Substitutions in an antibody Fv modelled against formate dehydrogenase subunit delta

A largely helical surface that mixes methionines, alanines and a phenylalanine with charged residues poses a double problem: a binder must cover nonpolar side chains without stranding the polar groups between them. The target here was the delta subunit of formate dehydrogenase from Sporichthya, possibly a single domain of it. All structures and outcomes were computed, and none was tested by experiment.

Target sequence: MNTKPPPRPAVKQAMAIAAQYKDKPGDKAAMMVAAQIRMFWDPHMQKLLRDGIAAGEVDDPVILKAVDLI

Starting Fv: VH: QVQLVQSGAEVKETGESLNISCKVSGNSSDDVVVSWVRQMPGNGLEWMGRILILFSLTNYRPSFQGHVTISADKSTSTAYLQWRSLKASDTAMYYCARPLGDDIFSPGGLLTGLIWGQGTMVTVSS VL: EIVMTQSPLTLPVTPGAPASISCRSSQSVVNSDGDSALDWYLQKPGQSPQLLIYLASKRASGVPDRFSGSGSGTDFTLKISRVEAEDVGVYYCMQSYNGYDFGQGTRLEIK

Computed backbone of the complex, before any changes:
């Protein structure tokens, strides 16, 4: 596990969404996070999340998998 | 061949409830997104909101939030548009529409253009 | 919400002549792939809307090549190289960048 930078707002929002599904199996949680992002986020917000991932701000495998689904 | 088949025309009075439907048939999957679009007499098209059937996640245009309810039945691949108490201003043609792409979870899935149901005419007399 | 503005609102055209319809969005509709999330629909009299163009310039299956779309960002154009009687109806642009917003419509009439 790598030490990560402080999360930017788009990453914090993705973390809050992922927390809603913490009781789900990992693959289902990732699908539900991806669905939330696809349904409610515009492309600019999605880009900001991808920028945060590229900057190393995310180690949660649910968020990483969710972004691969979209 | 994917089709959207809507329920039949409705003639109602103010204050009545109404539920109209849009069935997605063909090689559809549970991850289909269905939108509802209103066209008032002599007017253009207004997007009301959409639902991802798989998880019943709804995204409303703010001006329609609280005014109508969008819901779905995953087992029948059917989306619904519901009113608790109709007003004369609800008189309109209502279309359902969905992206041509079958997979919301792929890049460009929602950007493939829309296919449309045949429309449901709702007439509300006062 | 993204305001979509079409011009003209009514377009009388002599049969066989070209037609051009403008659509402007209140903000950029360029998605992360660099494509513009802009569709064109035709609603013929008494019918549901039908897709003509998606992603600003891609013609839908079965749409004649006399229809073409162009533009990027905020300014878009639908062109019909030679108008036919069957092209009569109302043309709508629609943004798909964030939810959906339609233009007011352009009524194409044969004159």
């Amino acid at each position: 596990m790598n030490t990560k930078p402080p999360p930017r707002p788009a990453v914090k929002q993705a973390m809050a969404i992922a927390a809603q599904y913490k009781d789900k199996p990992g693959d289902k949680a990732a699908m539900m996070v991806a669905a939330q992002i696809r349904m409610f986020w515009d492309p600019h917000m999605q880009k900001l999340l991808r920028d945060g991932i590229a900057a190393g701000e995310v180690d949660d495998p649910v968020i990483l998998k969710a972004v691969d689904l979209i | 061949q994917v089709q959207l088949v809507q329920s039949g025309a409705e003639v109602k009075e103010t204050g009545e409830s109404l539920n109209i439907s849009c069935k997605v048939s063909g090689n559809s999957s549970d991850d289909v997104v269905v939108s509802w679009v209103r066209q008032m007499p002599g007017n253009g098209l207004e997007w009301m909101g959409r639902i991802l059937i798989l998880f019943s996640l709804t995204n409303y245009r703010p001006s329609f939030q609280g005014h109508v309810t969008i819901s779905a039945d995953k087992s029948t691949s059917t989306a619904y548009l519901q009113w608790r108490s109709l007003k004369a201003s609800d008189t309109a043609m209502y279309y359902c529409a969905r992206p041509l792409g079958d997979d919301i979870f792929s890049p460009g899935g929602l950007l493939t253009g829309l296919i449309w149901g045949q429309g449901t005419m709702v007439t509300v007399s006062s | 919400e993204i305001v979509m503005t079409q011009s003209p609102l009514t377009l009388p055209v002599t049969p066989g002549a070209p037609a051009s319809i403008s659509c402007r969005s209140s903000q950029s509709v360029v998605n992360s792939d660099g494509d513009s999330a802009l569709d064109w629909y035709l609603q013929k009299p008494g019918q549901s809307p039908q897709l003509l163009i998606y992603l600003a310039s891609k013609r839908a299956s079965g749409v004649p090549d006399r229809f073409s779309g162009s533009g990027s960002g905020t300014d878009f154009t639908l062109k019909i190289s030679r108008v036919e009687a069957e092209d009569v109806g109302v043309y709508y642009c629609m943004q798909s960048y964030n939810g959906y917003d339609f233009g007011q419509g352009t009524r194409l009439e044969i004159k």

Numbering is sequential along each chain. Antibody residues carry HC or LC, for heavy or light chain, and unprefixed residues belong to the target. At the start, CDR-H2 lay against the helical stretch from Met31 to Phe40, CDR-H3 reached Met31, Ala34, Ala35, Arg38, Leu69 and Ile70, and the LC met Asp42 and Pro43. Each step was built on and compared with the best design so far, called the reference.

In step 1, HC p.Leu110Lys with LC p.Asn31Met + p.Tyr97Ile scored below the starting design. No reliable pose emerged. In CDR-H3, HC Leu110 had rested on Arg38, where lysine would bring like charges together. LC Asn31 in CDR-L1 had touched Pro43, and LC Tyr97 in CDR-L3 had covered Asp42 and Pro43. Charge repulsion and loss of the ring were both plausible causes.

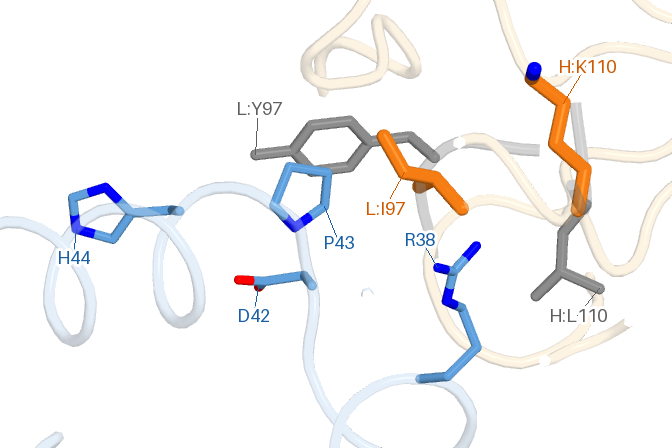
LC p.Tyr97Ile and HC p.Leu110Lys near Arg38, Asp42, Pro43 and His44, with old side chains gray, new ones orange and target residues blue. In every panel, a dashed line is a polar contact in that particular model; the discussion ignores those that don't recur across predictions.

Step 2, HC p.Leu57Ile + p.Gly109Thr, gave a far poorer predicted binder. HC Leu57 in CDR-H2 had lain against Ala35 and Gln36, while HC Gly109 in CDR-H3 only grazed Arg38. Both replacements branch at the beta carbon and restrict the backbone, but the complex was too uncertain to show what changed.

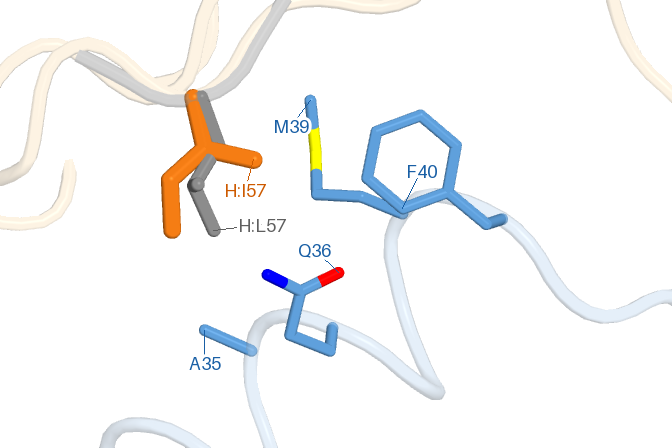
HC p.Leu57Ile beside Ala35, Gln36, Met39 and Phe40.

HC p.Leu57Ile + p.Leu110Pro, in step 3, also scored far below the reference. Proline removed the leucine that had leaned on Arg38 and would constrain CDR-H3. Again the Fv could not be placed reliably, leaving the cause open.

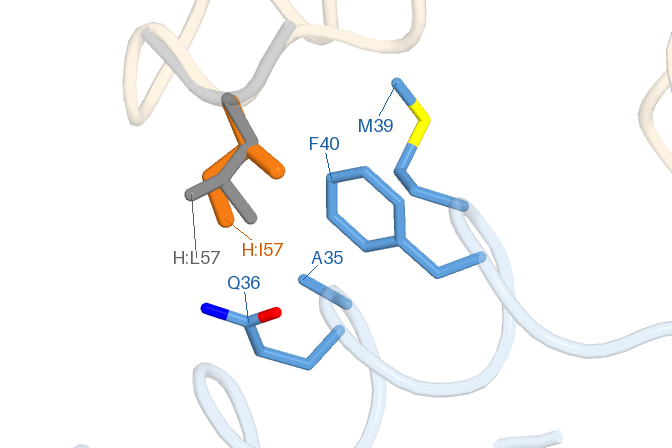
HC p.Leu57Ile with Ala35, Gln36, Met39 and Phe40.

Step 4 introduced HC p.Arg50Phe + p.Ile104Ser + p.Pro107Phe and produced a much poorer predicted binder, with no dependable pose. HC Arg50 in CDR-H2 had packed against Met39 and hydrogen-bonded to its backbone, a bond that a phenyl ring cannot supply. In CDR-H3, serine offered less nonpolar surface to Arg38 than HC Ile104, and phenylalanine replaced the compact proline touching Ile70. Any of these could have mattered.

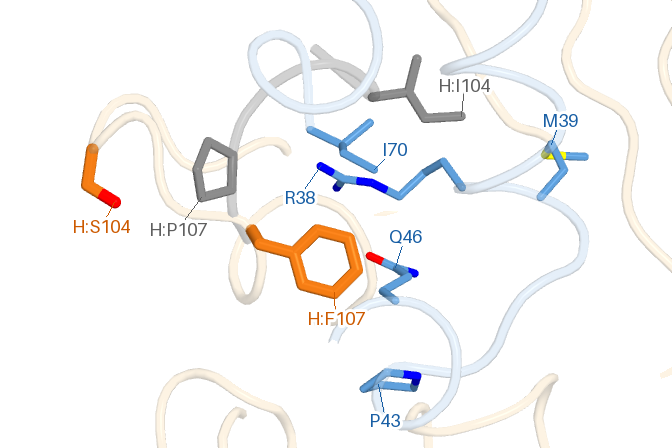
HC p.Pro107Phe and HC p.Ile104Ser near Arg38, Met39, Pro43 and Ile70.

In step 5, HC p.Leu57Ile + p.Gly109Thr + p.Leu110Pro scored above the starting design and became the reference. HC Ile57 kept Ala35 and Gln36 and added Met39 and Phe40, nonpolar partners suited to its branched side chain. HC Pro110 hardly reached Arg38, but the backbone of HC Thr109 now hydrogen-bonded to it. HC Gly108 gained a backbone-to-backbone bond with Ile70, and HC Asn59 met Met39. Since the pairs in steps 2 and 3 had each scored far lower, the substitutions appeared to cooperate, perhaps because threonine and proline together reshaped CDR-H3.

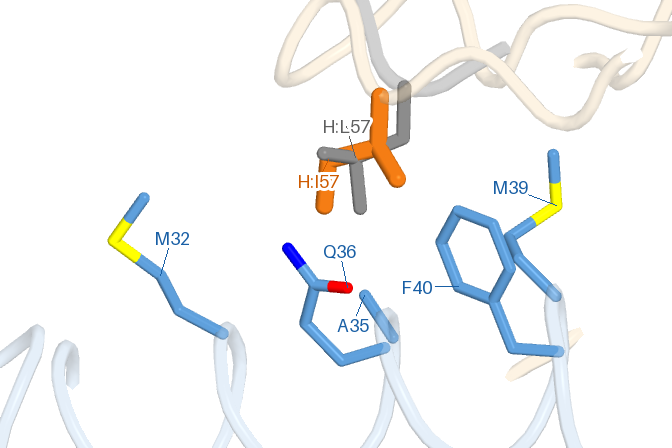
HC p.Leu57Ile among Met32, Ala35, Gln36, Met39 and Phe40.

Step 6, HC p.Phe55Leu + p.Asp102Ser, yielded a poorer predicted binder. The ring of HC Phe55 in CDR-H2 had spanned Met31, Met32 and Ala35, whereas leucine reached only Met32. Position 102 in CDR-H3 had no stable target contact before or after, making the reduced coverage of the helix the likelier explanation.

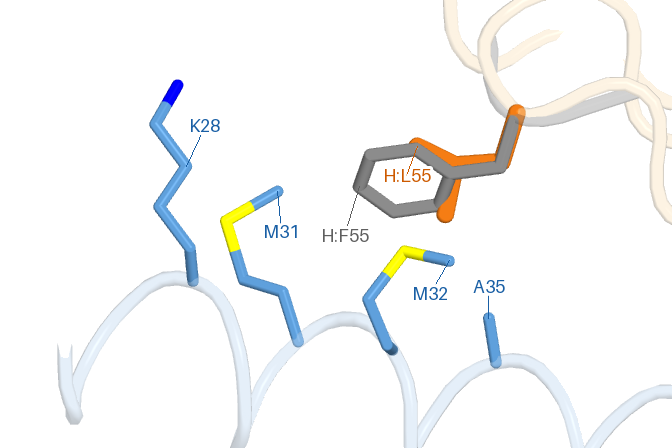
HC p.Phe55Leu facing Lys28, Met31, Met32 and Ala35.

With HC p.Phe105Tyr + p.Gly108Ser + p.Thr109Met, all in CDR-H3, step 7 scored far below the reference. The binding mode was unresolved. HC Phe105 had sat among Met31, Ala34, Ala35 and Leu69, a nonpolar patch that may not accommodate a hydroxyl. The other substitutions altered residues whose backbones bonded to Ile70 and Arg38, and could have disturbed that geometry.

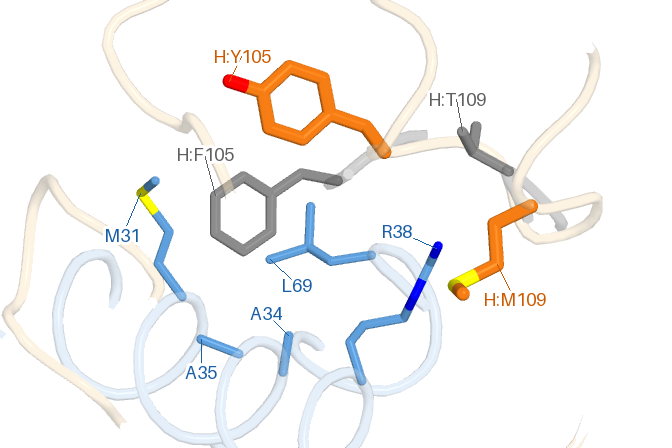
HC p.Phe105Tyr and HC p.Thr109Met near Met31, Ala34, Ala35, Arg38 and Leu69.

Step 8, HC p.Ile53Pro + p.Ser106Lys, gave a better predicted binder and was carried forward. Position 53 in CDR-H2 made no lasting target contact with either residue. In CDR-H3, HC Lys106 only brushed Arg38 and Leu69, as serine had in the reference. The contacts did not explain the gain.

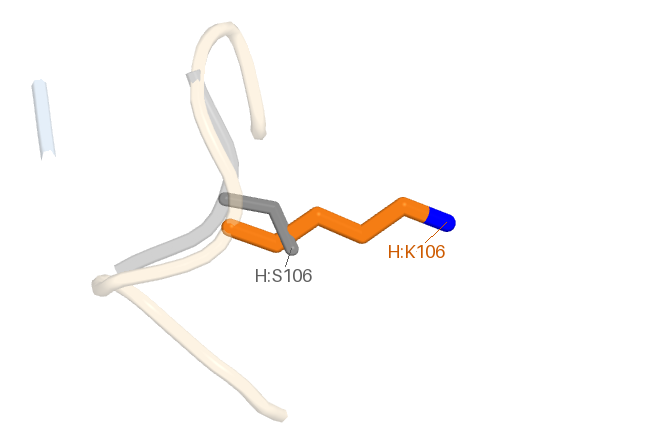
HC p.Ser106Lys, with no target residue near enough to be drawn.

In step 9, HC p.Phe55Trp + p.Pro107Met scored well below the reference, a large drop. Tryptophan kept Met31, Met32 and Ala35 and added Lys28, and HC Ile104 gained Met39. However, HC Met107 lay on Ile70 where proline had lain on Leu69, HC Phe105 lost Ala34, and the bond from HC Gly108 to Ile70 disappeared. Removing the proline may have loosened CDR-H3, or the larger ring may have shifted the Fv; either way, the added contacts did not compensate.

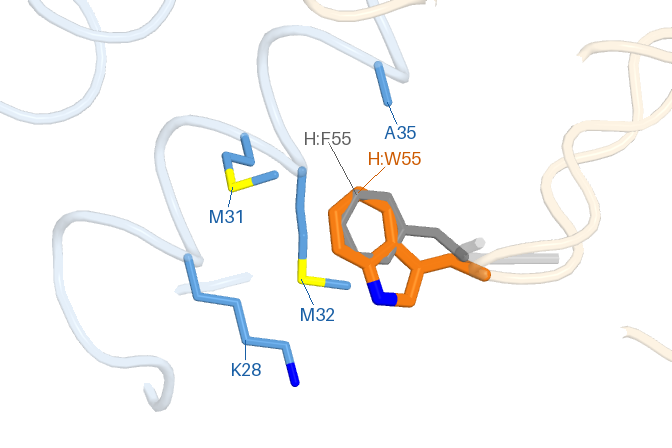
HC p.Phe55Trp facing Lys28, Met31, Met32 and Ala35.

The CDR-H1 pair HC p.Asp31Tyr + p.Val32Thr, in step 10, scored above the reference and replaced it. Neither original residue had a persistent target contact. HC Tyr31 just reached Met31, HC Thr32 stayed clear, and HC Ile57 lost Ala35. An aromatic ring may suit a methionine neighbor better than a carboxylate does, but so faint a contact explained little.

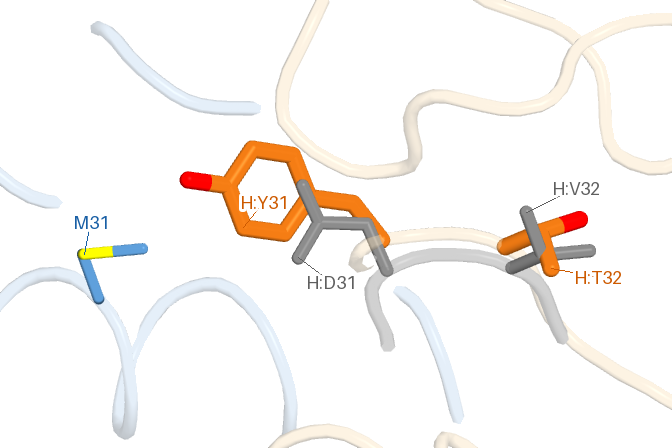
HC p.Asp31Tyr and HC p.Val32Thr near Met31.

Step 11, HC p.Asn59Leu + p.Leu111Asp, made a far poorer predicted binder that lacked a credible pose. HC Asn59 in CDR-H2 had packed against Met39 and Phe40, and HC Leu111 in CDR-H3 had skimmed Arg38. Leucine beside nonpolar residues and aspartate beside arginine look complementary, so the old contacts offered no clear reason. The original side chains may have supported their own loops.

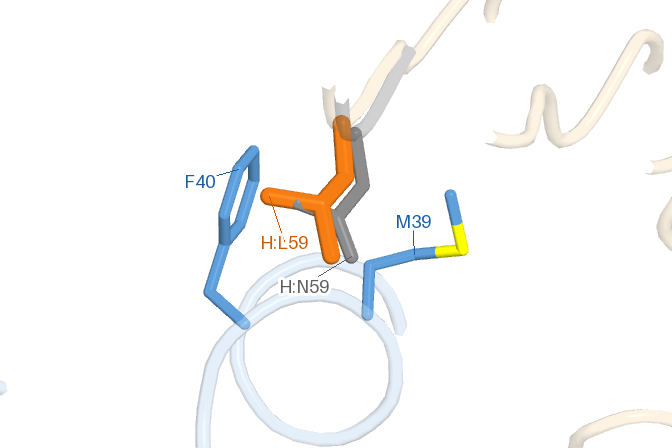
HC p.Asn59Leu beside Met39 and Phe40.

HC p.Tyr31Phe + p.Phe55Val scored far below the reference in step 12, and no pose could be trusted. The first substitution removed only a hydroxyl at the edge of the site near Met31. The second left a side chain probably too short to span Met31, Met32 and Ala35, consistent with leucine's reduced reach in step 6.

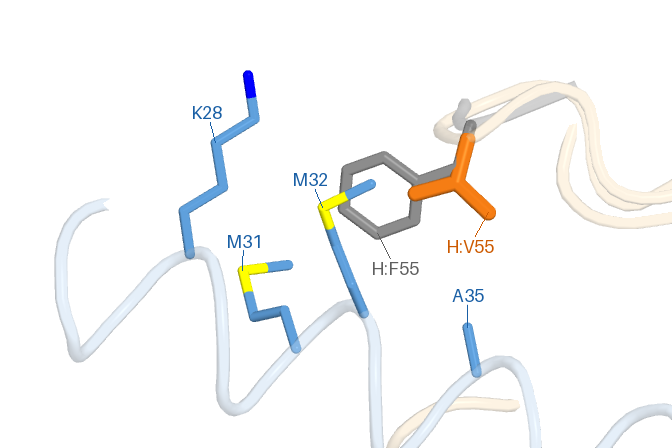
HC p.Phe55Val facing Lys28, Met31, Met32 and Ala35.

Step 13 tested HC p.Ile104Gln + p.Gly108Glu, a much poorer predicted binder whose placement remained uncertain. HC Ile104 had packed on Arg38 and Met39 while bonding to Arg38 through its backbone, and glutamine would make that contact more polar. Glutamate added bulk and charge where the backbone of HC Gly108 met Ile70, possibly obstructing that close approach.

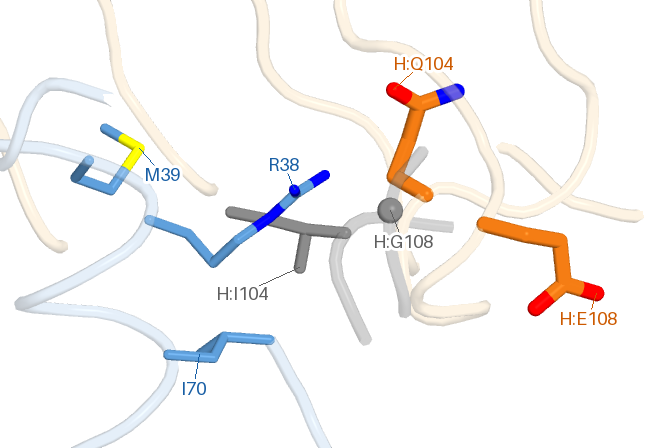
HC p.Ile104Gln and HC p.Gly108Glu near Arg38, Met39 and Ile70.

In step 14, HC p.Phe105Gly + p.Gly108Leu with LC p.Tyr97Gly scored far lower than the reference. No convincing complex formed in the model. Two rings were deleted: HC Phe105 from its nonpolar patch, and LC Tyr97, which in the reference covered Asp42 and Pro43 and hydrogen-bonded to the His44 backbone. Leucine may also have crowded the approach to Ile70.

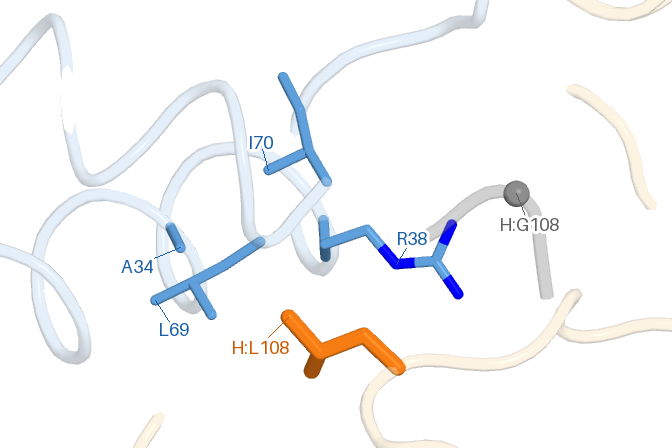
HC p.Gly108Leu near Ala34, Arg38, Leu69 and Ile70.

Step 15, HC p.Thr58Val with LC p.Asn31Arg + p.Tyr97Asn, gave a poorer predicted binder. HC position 58 in CDR-H2 and LC position 31 remained marginal to Phe40 and Pro43, respectively. LC Asn97 kept Pro43 but lost Asp42 and the His44 bond, suggesting that a short polar side chain could not match the reach of tyrosine.

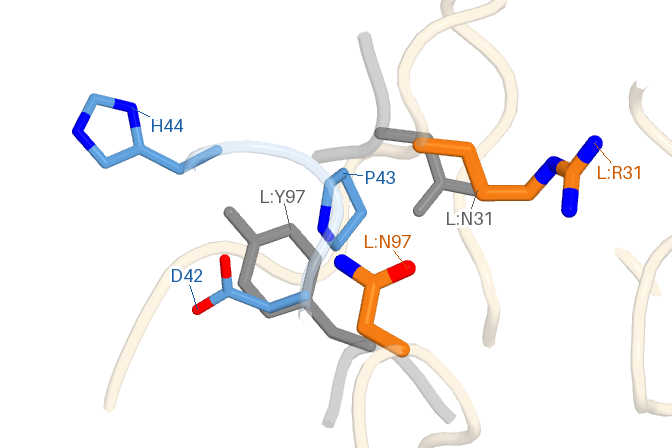
LC p.Tyr97Asn and LC p.Asn31Arg near Asp42, Pro43 and His44.

HC p.Ile57Leu + p.Thr109Ile, in step 16, scored below the reference. Leucine returned to Ala35 and Gln36, giving up Met39 and Phe40, while HC Ile109 preserved the backbone bond to Arg38. The lost packing was the visible difference, although removal of the threonine hydroxyl could also have contributed.

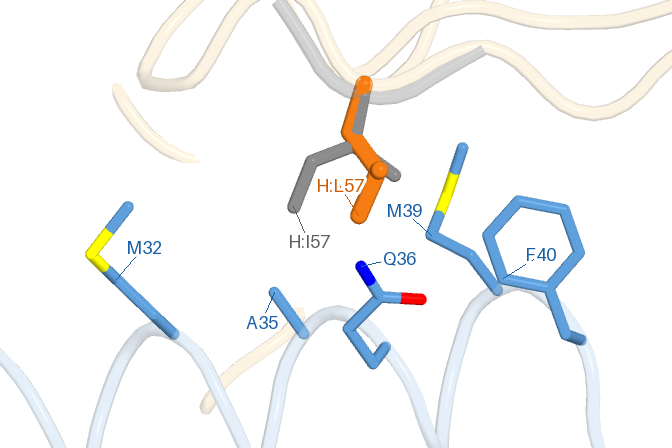
HC p.Ile57Leu among Met32, Ala35, Gln36, Met39 and Phe40.

Step 17 combined HC p.Phe105Asp with LC p.Tyr97Leu and was a far poorer predicted binder, without a reliable pose. A carboxylate would be costly to bury among Met31, Ala34, Ala35 and Leu69, and the leucine side chain could not replace tyrosine's hydrogen bond to His44.

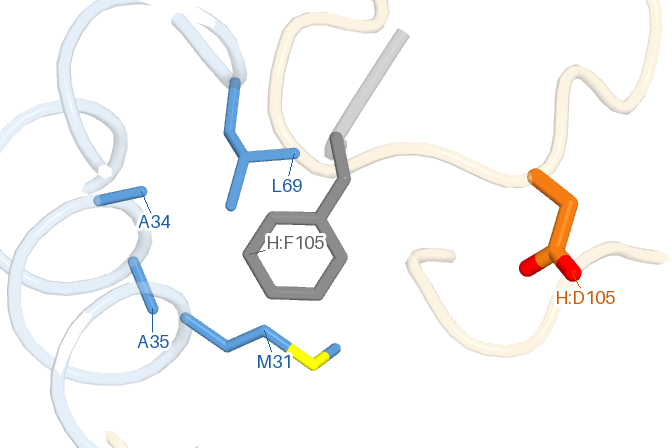
HC p.Phe105Asp near Met31, Ala34, Ala35 and Leu69.

The best design was therefore that of step 10, carrying HC p.Asp31Tyr + p.Val32Thr + p.Ile53Pro + p.Leu57Ile + p.Ser106Lys + p.Gly109Thr + p.Leu110Pro and an unchanged LC. It scored far above the start, and its interface was predicted with confidence.

Final Fv: VH: QVQLVQSGAEVKETGESLNISCKVSGNSSDYTVVSWVRQMPGNGLEWMGRILPLFSITNYRPSFQGHVTISADKSTSTAYLQWRSLKASDTAMYYCARPLGDDIFKPGTPLTGLIWGQGTMVTVSS VL: EIVMTQSPLTLPVTPGAPASISCRSSQSVVNSDGDSALDWYLQKPGQSPQLLIYLASKRASGVPDRFSGSGSGTDFTLKISRVEAEDVGVYYCMQSYNGYDFGQGTRLEIK

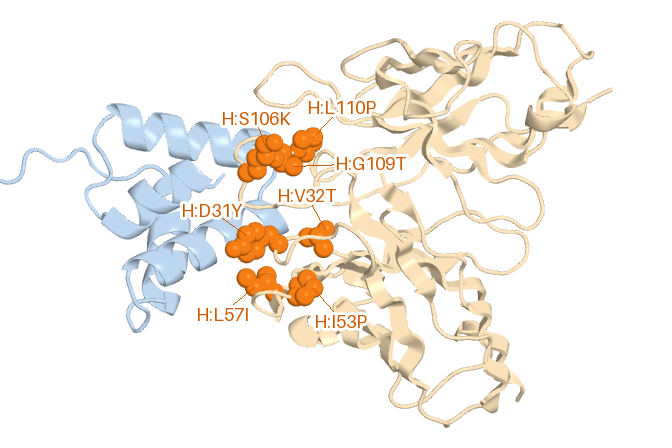
The final complex, with the target pale blue, the Fv pale orange and side chains that differ from the start as orange spheres.

Every step changed several residues, so preferences at single positions remained inferences. The predictions favored phenylalanine at HC 55 and HC 105 over the nonpolar surface around Met31 and Ala35, and tyrosine at LC 97 across Asp42, Pro43 and His44, with LC Asn98 also meeting Asp42. Met39 was surrounded by HC Val33, Leu52, Ile57, Asn59 and Ile104, with HC Arg50 bonding to its backbone. Arg38 and Ile70 were held by backbone hydrogen bonds from HC Ile104, Thr109 and Gly108, in a loop with prolines at HC 107 and 110. HC Ile57, Thr109 and Pro110 were favored as a set. The predictions argued against shrinking the aromatic contacts, placing polar groups at HC 104 or 105, replacing HC Pro107 or Gly108, and assuming that a larger side chain or an apparent charge match would improve the fit.